Side-chain swaps in a minibinder against a bacterial GFA family protein

The target was a GFA family protein from bacteria.

Target sequence: MSSKGITGQCLCGDIKLVVATPPDHFEACHCDMCRRWGGGAFLAFDGGCDVVVTGTPSVYDSSEWAERGFCGSCGSHLFYRIKQNQQYMLPMGLFPELKQTPFTQEIFIDEKPSYYGFANETKKMTGEEAFAAFAAQGRENEE

Starting minibinder sequence: GIRRRVRRAARRALAAIEESGSRELLRMHRRLVRYINENDPDDERLESFIAFFEIMEQIARKRIERLRRAARQ

Folding the sequences together gives this model.
């Protein structure tokens, strides 16, 4: 299979990320932690488990579920990584090639404050629904 | 049936969570139980919630093991 991977990097270039399977959609996360981390909704895509990170990110153990990576030199946020399976959720903005990827989902809609919204038509899920969808995906793949 | 399986998964997760001392997992467990009670989900969603309780249980058990290792040091 011919792979057309994509590459992203932090602002200073010290850390690069290579994603083997480019996304066909992305989502916004409205949870309290994502908004505190980045100052707003976290606009990210599922990079899967095959993400290659060059350089040494700083990693913060943010919850029982996940850790968050950032560049210690320039502060760029690099990933949210699920500890259970090492799945990466990656900021859209790190990957300049992704200008046309459709925005299709919003998660943790139950934690979104009222002072902003997106004009896009999206599928919306509560946090419980998003976690359940992730868990169900793992069980189906193991059958 | 499936509601019995949900209750069993929820009880197993809660027991592990309480032993682990994780306030985060306890809060998440309570939220999921409340959501299920308030929304009466269909069987497909209930299967997904069983999987979610199982993941919470796994995380709690790993935390218990970390605490046991720390206590031996």
């Amino acid at each position: 299979m011919s792979s057309k991977g994509i590459t992203g990097q932090c602002l200073c270039g010290d850390i690069k990320l290579v994603v083997a399977t480019p996304p066909d959609h992305f989502e916004a996360c409205h949870c309290d932690m994502c908004r505190r981390w980045g100052g707003g909704a976290f606009l990210a895509f599922d990079g899967g488990c095959d993400v290659v990170v060059t350089g040494t990110p700083s990693v913060y153990d943010s919850s029982e579920w996940a850790e968050r990576g950032f560049c210690g030199s320039c502060g760029s946020h690099l990933f949210y990584r699920i500890k259970q399976n090492q799945q990466y959720m990656l900021p859209m903005g790190l990957f300049p090639e992704l200008k046309q990827t459709p925005f299709t989902q919003e998660i943790f809609i139950d934690e979104k404050p009222s002072y902003y919204g997106f004009a896009n038509e999206t599928k919306k899920m509560t946090g419980e629904e998003a976690f359940a969808a992730f868990a169900a995906q793992g069980r189906e793949n193991e059958e | 049936g499936i509601r019995r399986r949900v209750r069993r998964a929820a009880r197993r997760a809660l027991a592990a969570i309480e032993e682990s001392g994780s306030r985060e997992l306890l809060r998440m467990h309570r939220r999921l139980v409340r959501y299920i009670n308030e929304n009466d989900p269909d069987d497909e969603r209930l299967e997904s919630f069983i999987a979610f309780f199982e993941i919470m249980e796994q995380i709690a058990r790993k935390r218990i093991e970390r605490l046991r290792r720390a206590a031996r040091q």

No binding measurements were used here; every structure and outcome is a computed prediction.

Trial 1 swapped L to R at position 25 and F to L at position 52 of the binder. The predicted change in binding was a decrease. In the starting design, L25 on helix 2 lay against target E64, and F52 on helix 3 met the aromatic rings of target W65 and F131. The variant could not be placed reliably on the target, and either swap may have removed useful packing. The starting sequence remained the working design.

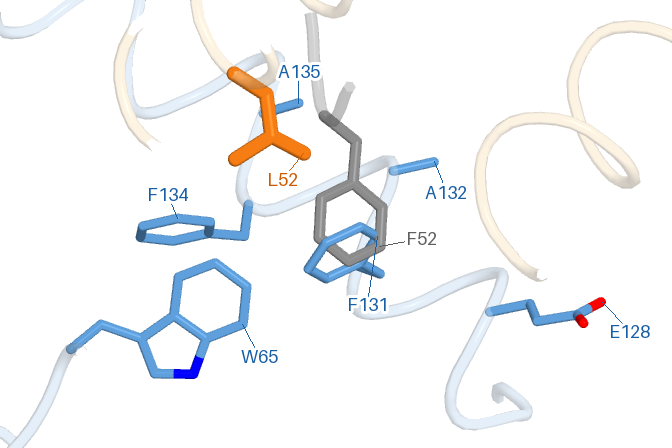
F to L at position 52, with the old side chain in gray, the new one in orange and target residues, including W65 and F131, in blue. In every panel, a dashed line is a polar contact in that particular model; a bond that most other predictions lack is treated as absent in the text.

Trial 2 swapped F to L at position 49, on helix 3. Predicted binding after the swap was weaker. The binder's ring had rested on target A132, and with leucine no dependable bound arrangement emerged. Since leucine is also hydrophobic, the size or flat shape of the ring probably mattered.

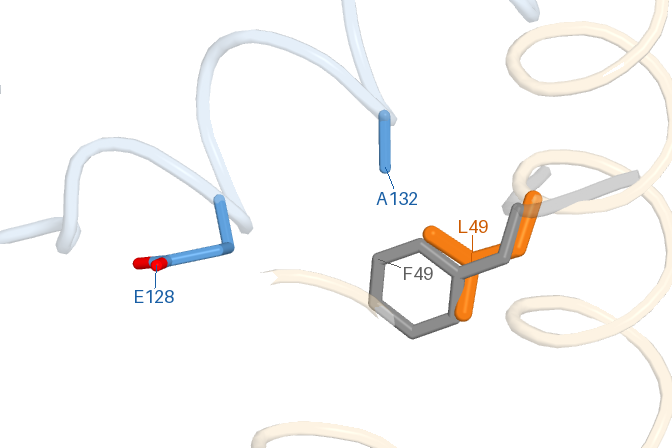
F to L at position 49, beside target E128 and A132.

Trial 3 swapped E to R at position 24 and A to Y at position 51. In silico, the pair was expected to lower affinity for the target. Binder E24, on helix 2, had contacted target S63 and E64 and hydrogen-bonded to the E64 backbone, while A51, on helix 3, sat against target A135 and R139. Arginine might seem a better neighbor for an acidic residue, but the modelled complex was uncertain. Loss of the hydrogen bond or crowding by tyrosine could have been responsible.

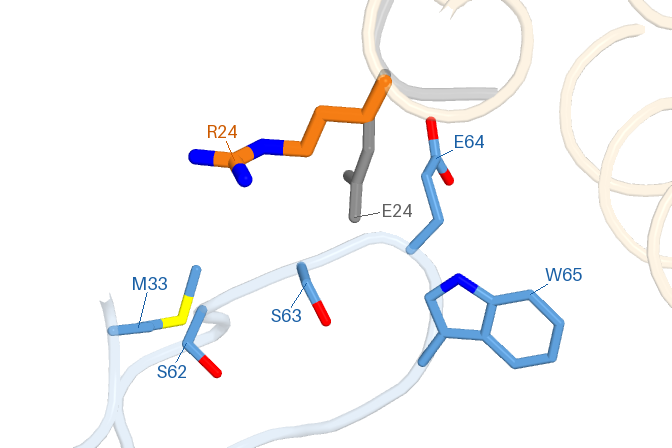
E to R at position 24, overlaid on the earlier design's pose near target S63, E64 and W65.

Trial 4 swapped E to H at position 24. The computed effect was a decrease in binding. Histidine removed a negative charge from beside target E64, yet the binder no longer had a well-defined position. The fit and backbone hydrogen bond of the glutamate apparently outweighed any repulsion.

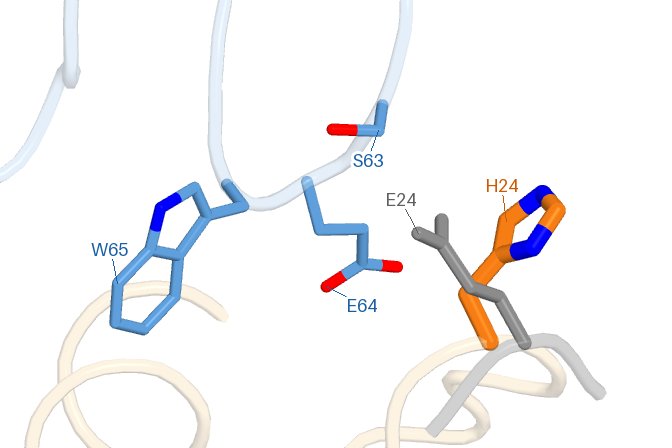
E to H at position 24, with target S63, E64 and W65.

Trial 5 swapped E to W at position 24 and I to W at position 55. Modelled binding afterward was weaker. Binder I55, on helix 3, had nestled among target W65, Q84, F134 and A135, and E24 had bonded to the target loop. No reliable complex was obtained. Tryptophan may have been too bulky at either site, although the two effects were not separated.

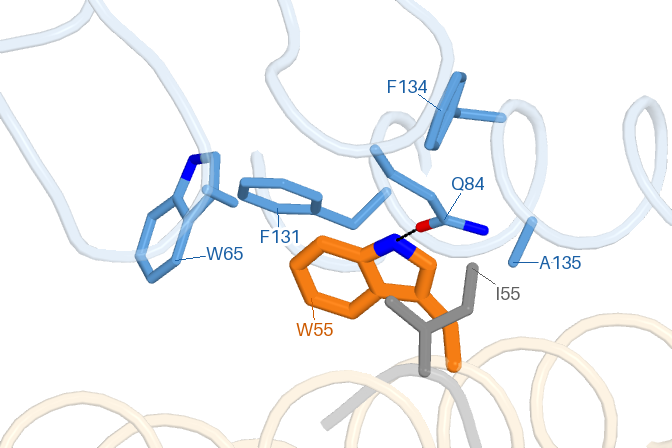
I to W at position 55, among target W65, Q84, F131, F134 and A135.

Trial 6 swapped S to D at position 22 and E to F at position 47. In silico, these swaps reduced affinity. S22, in a binder loop, had hydrogen-bonded to target E64, and E47, on helix 3, had held target R139 through a salt bridge and a backbone hydrogen bond. The new contacts could not be established, but aspartate would bring like charges together and phenylalanine cannot form a salt bridge.

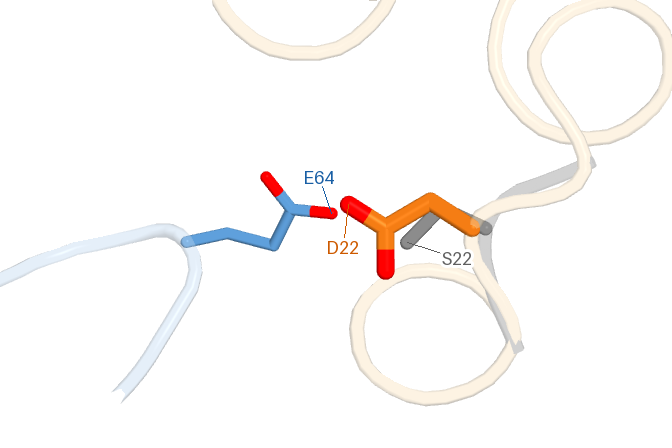
S to D at position 22, overlaid on the earlier design's pose beside target E64.

Trial 7 swapped L to R at position 32 and I to M at position 55. The prediction was a decrease in binding. Binder L32, on helix 2, had leaned on target E128, and I55 had reached both target W65 and the helix bearing F134 and A135. Arginine could in principle have paired with E128, but the variant's placement was too uncertain to show this or to implicate either swap.

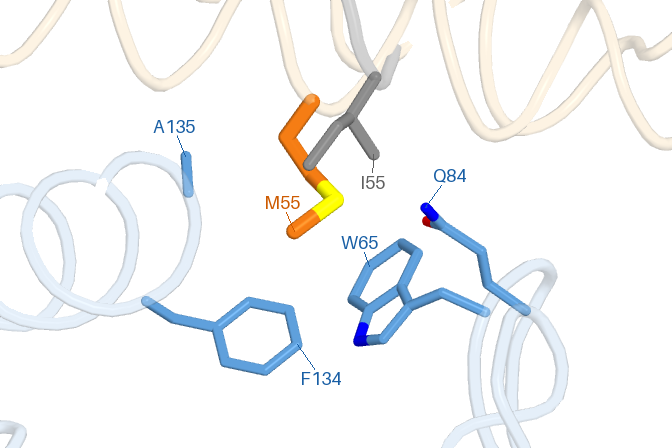
I to M at position 55, with target W65, Q84, F134 and A135.

Trial 8 swapped E to L at position 24 and L to F at position 32. Binding after these helix 2 swaps was predicted to be weaker, and no trustworthy bound structure resulted. A leucine side chain cannot hydrogen-bond to the backbone of target E64, and phenylalanine may have fitted poorly against target E128. The working design was still the starting sequence.

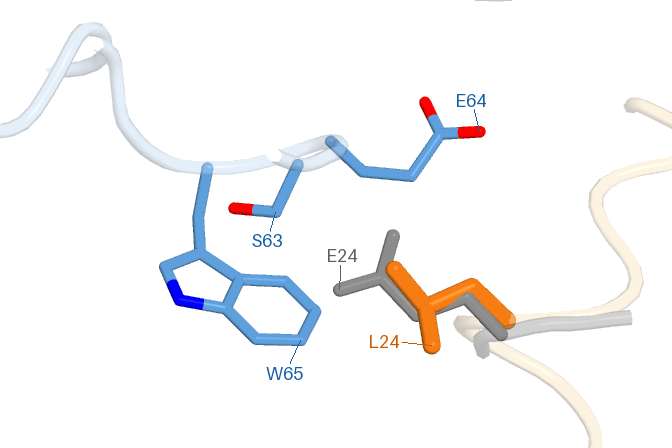
E to L at position 24, near target S63, E64 and W65.

Trial 9 swapped S to G at position 48, on helix 3. In silico, the swap was expected to raise affinity greatly. Serine had pressed against target A132, whereas glycine only grazed A132, A135 and A136. New packing appeared between binder R45 and target E129, binder F49 and target E128, and binder F52 and target A135. Binder E47 lost its backbone hydrogen bond to target R139, and I55 lost its packing with target W65 and F134. Glycine usually destabilizes a helix, but removing a polar side chain opposite these small alanines may have let the two helices settle together. This variant became the working design.

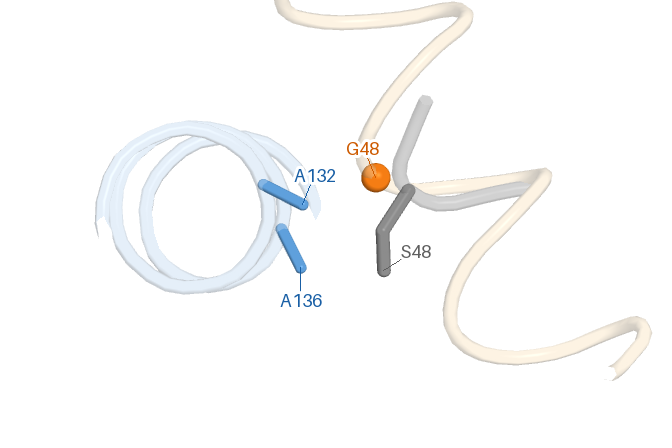
S to G at position 48, facing target A132 and A136.

Trial 10 swapped D to S at position 42 and F to M at position 52. The predicted change in binding was an increase. Position 42, in a binder loop, made no persistent target contact before or after, and M52 kept the ring's partners, target W65, F131 and A135. A flexible hydrophobic chain may have suited that surface, but the unchanged contacts did not explain the gain or assign it to one swap. Both were carried forward.

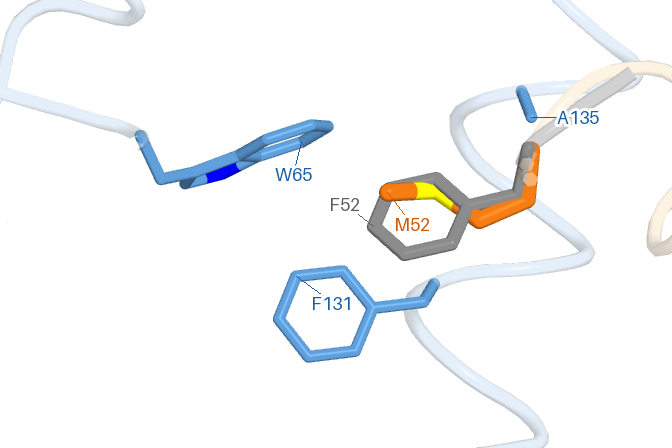
F to M at position 52, against target W65, F131 and A135.

Trial 11 swapped S to R at position 22 and L to K at position 25. Computed binding afterward was much weaker. Both binder residues had engaged target E64, serine by a hydrogen bond and leucine by packing, and the variant had no dependable docking position. Added positive charge apparently could not replace those close contacts.

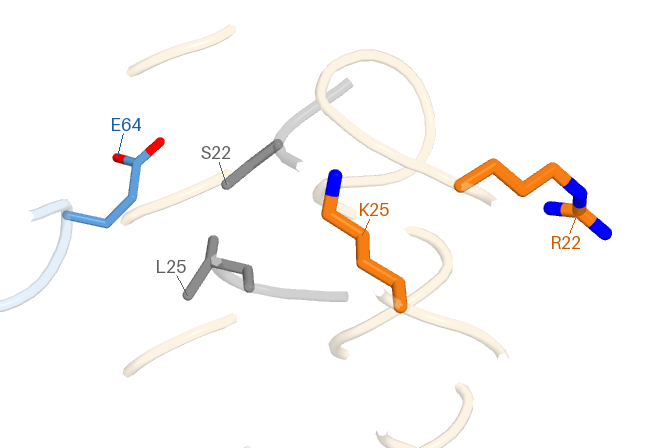
S to R at position 22 and L to K at position 25, overlaid on the earlier design's pose near target E64.

Trial 12 swapped E to N at position 24. In silico, this lowered affinity for the target. Asparagine only brushed target E64, giving up the packing on S63 and E64 and the backbone hydrogen bond. Binder I59 also lost its packing against target W65. Being one carbon shorter than glutamate, asparagine probably could not reach the target loop as well.

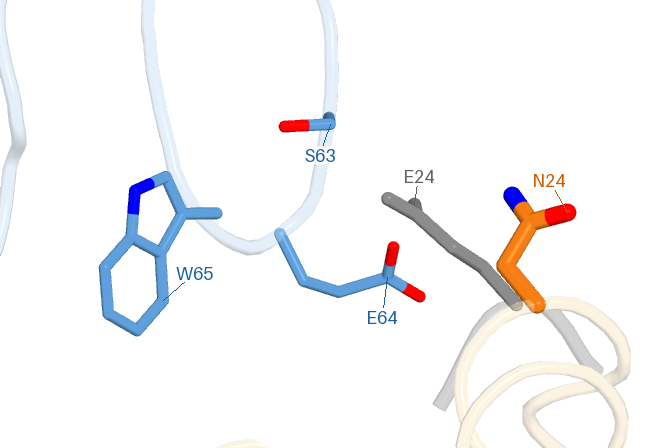
E to N at position 24, beside target S63, E64 and W65.

Trial 13 swapped L to A at position 32 and Q to N at position 58. The modelled effect was a decrease in binding. Alanine scarcely reached target E128, and N58, on helix 3, lacked the hydrogen bond that glutamine had made to target Q84. Binder I59 gained packing with target E64, but R45 lost it with target E129, as did M52 with target W65 and A135. The shorter side chains may have loosened the fit beyond their own sites.

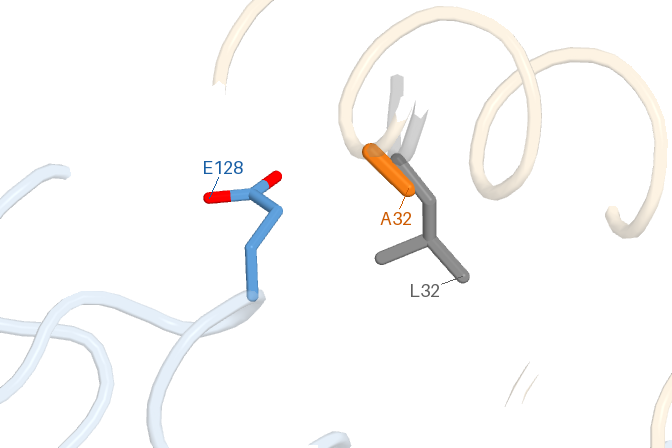
L to A at position 32, opposite target E128.

Trial 14 swapped R to L at position 45 and R to Q at position 61, both on helix 3. Predicted binding afterward was stronger. Binder R45 had lain against target E129 and formed a salt bridge with it, while leucine made only glancing contact with E129 and A132. Position 61 had no lasting target contact in either form. The contacts did not account for the gain, although the salt bridge appeared dispensable. Both swaps entered the working design.

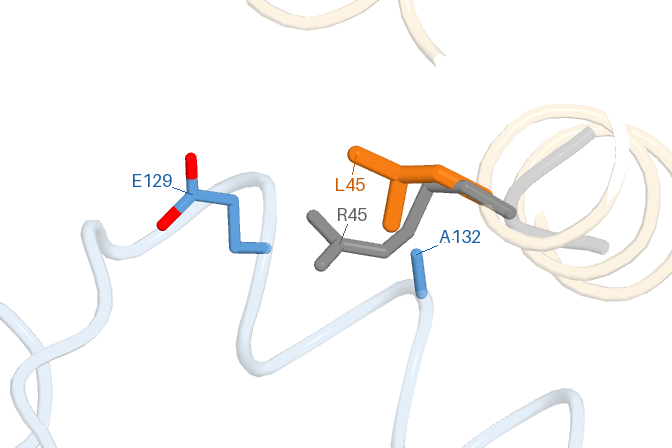
R to L at position 45, near target E129 and A132.

Trial 15 swapped F to G at position 49. In silico, the swap was expected to lower affinity sharply. The binder's ring had covered target E128 and A132, and without it the complex was poorly defined. As with leucine in trial 2, lost packing was a likely cause, and a second glycine next to G48 may also have weakened helix 3.

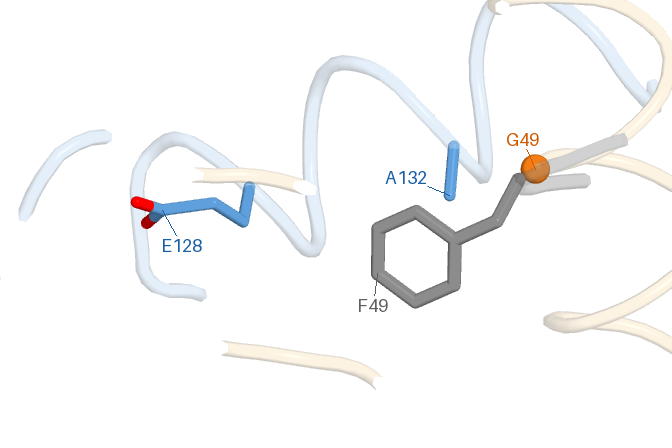
F to G at position 49, with target E128 and A132.

Trial 16 swapped R to G at position 31 and M to Q at position 52. The computed change in binding was a large decrease. Binder R31, on helix 2, had formed salt bridges with target D110, E111 and E128, and M52 had occupied the surface formed by target W65, F131 and A135. The variant could not be positioned with confidence. Losing the charge pairing, placing an amide on a hydrophobic patch, or both could explain the drop.

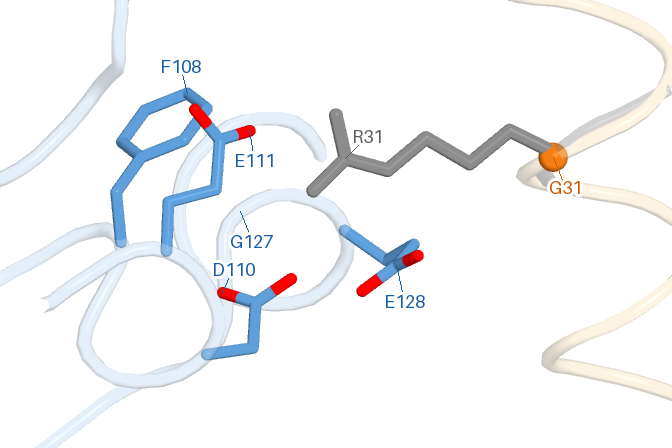
R to G at position 31, overlaid on the earlier design's pose near target D110, E111 and E128.

Trial 17 swapped L to I at position 45 and E to D at position 54, both on helix 3. Binding afterward was modelled as weaker. Isoleucine kept a faint contact with target A132 but not E129, and aspartate lost the glutamate's marginal contact with target R139. Such small differences explained little, though both new residues favor helices less than those they replaced.

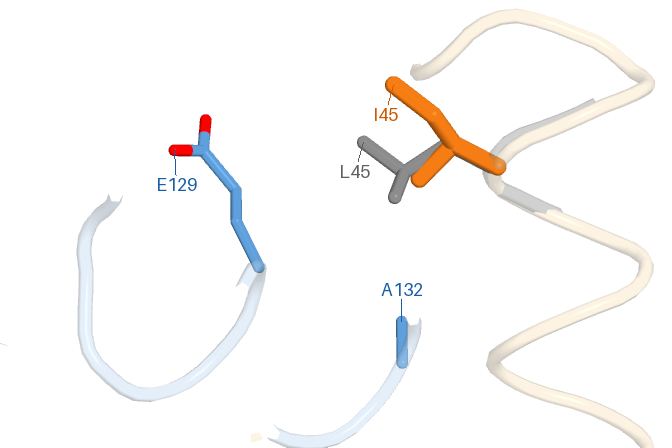
L to I at position 45, beside target E129 and A132.

Trial 18 swapped L to K at position 25 and R to L at position 31. In silico, affinity fell steeply. In the working design, L25 rested on target E64 and W65, and R31 bridged the acidic cluster of target D110, E111 and E128. No reliable bound arrangement was found. The result agreed with earlier losses involving these positions, but neither was ever changed alone.

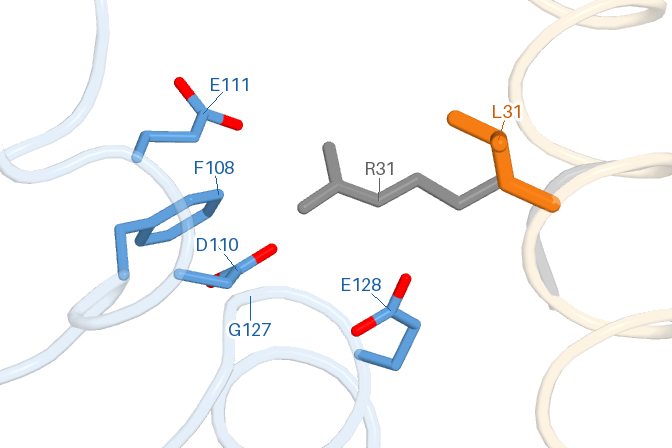
R to L at position 31, overlaid on the earlier design's pose with target D110, E111 and E128.

Trial 19 swapped E to Q at position 24 and E to K at position 47. The prediction was essentially no change in binding. Binder Q24 preserved the packing with target S63 and E64 and the backbone hydrogen bond, and also reached W65. K47 lost the salt bridge to target R139. This suggested that length and hydrogen bonding mattered more than charge at position 24, although opposing effects of the two swaps could have cancelled. The working design was left as it was.

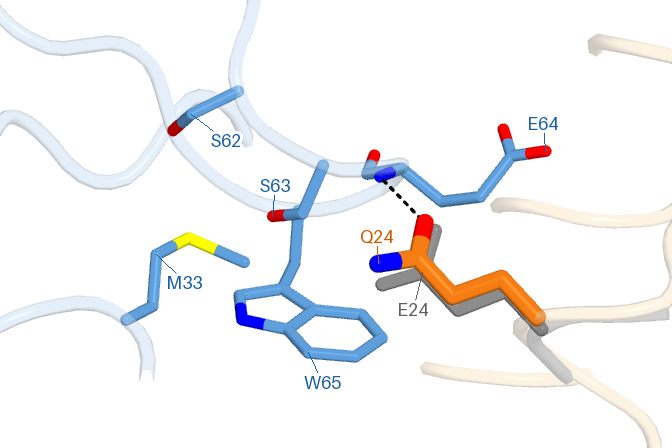
E to Q at position 24, near target S63, E64 and W65.

The best design overall came from trial 14 and was predicted to bind far better than the start, with a confidently modelled interface. It carried D to S at position 42, R to L at position 45, S to G at position 48, F to M at position 52 and R to Q at position 61.

Final minibinder sequence: GIRRRVRRAARRALAAIEESGSRELLRMHRRLVRYINENDPSDELLEGFIAMFEIMEQIAQKRIERLRRAARQ

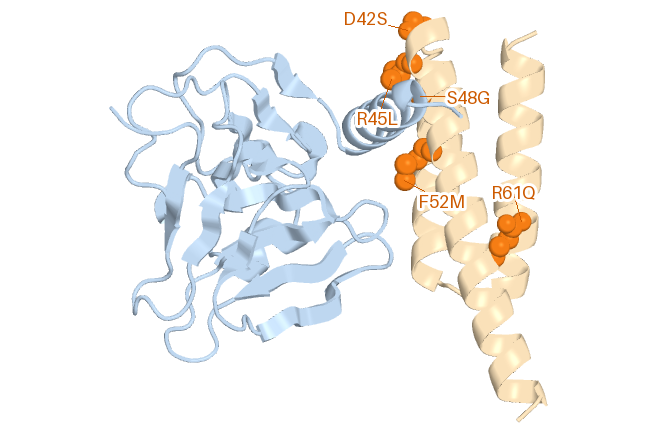
The final complex, with the target in pale blue, the binder in pale orange and side chains that differ from the start as orange spheres.

For this target, the predictions favored an interface carried by binder helices 2 and 3. The clearest evidence, from single swaps, supported glycine at position 48 opposite the target's alanine-rich helix, phenylalanine at 49 over target E128 and A132, and a side chain at 24 that could hydrogen-bond to the backbone of target E64. Glutamate did this, as did glutamine in a paired swap. Other paired swaps suggested arginine at 31 for the target's acidic cluster, methionine at 52 against target W65 and F131, and retention of binder S22, L25, L32, A51 and I55. Serine at 42, leucine at 45 and glutamine at 61 accompanied gains without a clear structural reason.

The predictions disfavored shrinking position 49 and placing histidine or asparagine at 24. With less certainty about the individual swaps, they also disfavored removing the positive charge at 31, making 52 polar, introducing large aromatic residues at 24, 32, 51 or 55, and adding positive charges at 22, 24 or 25 merely because target E64 was nearby.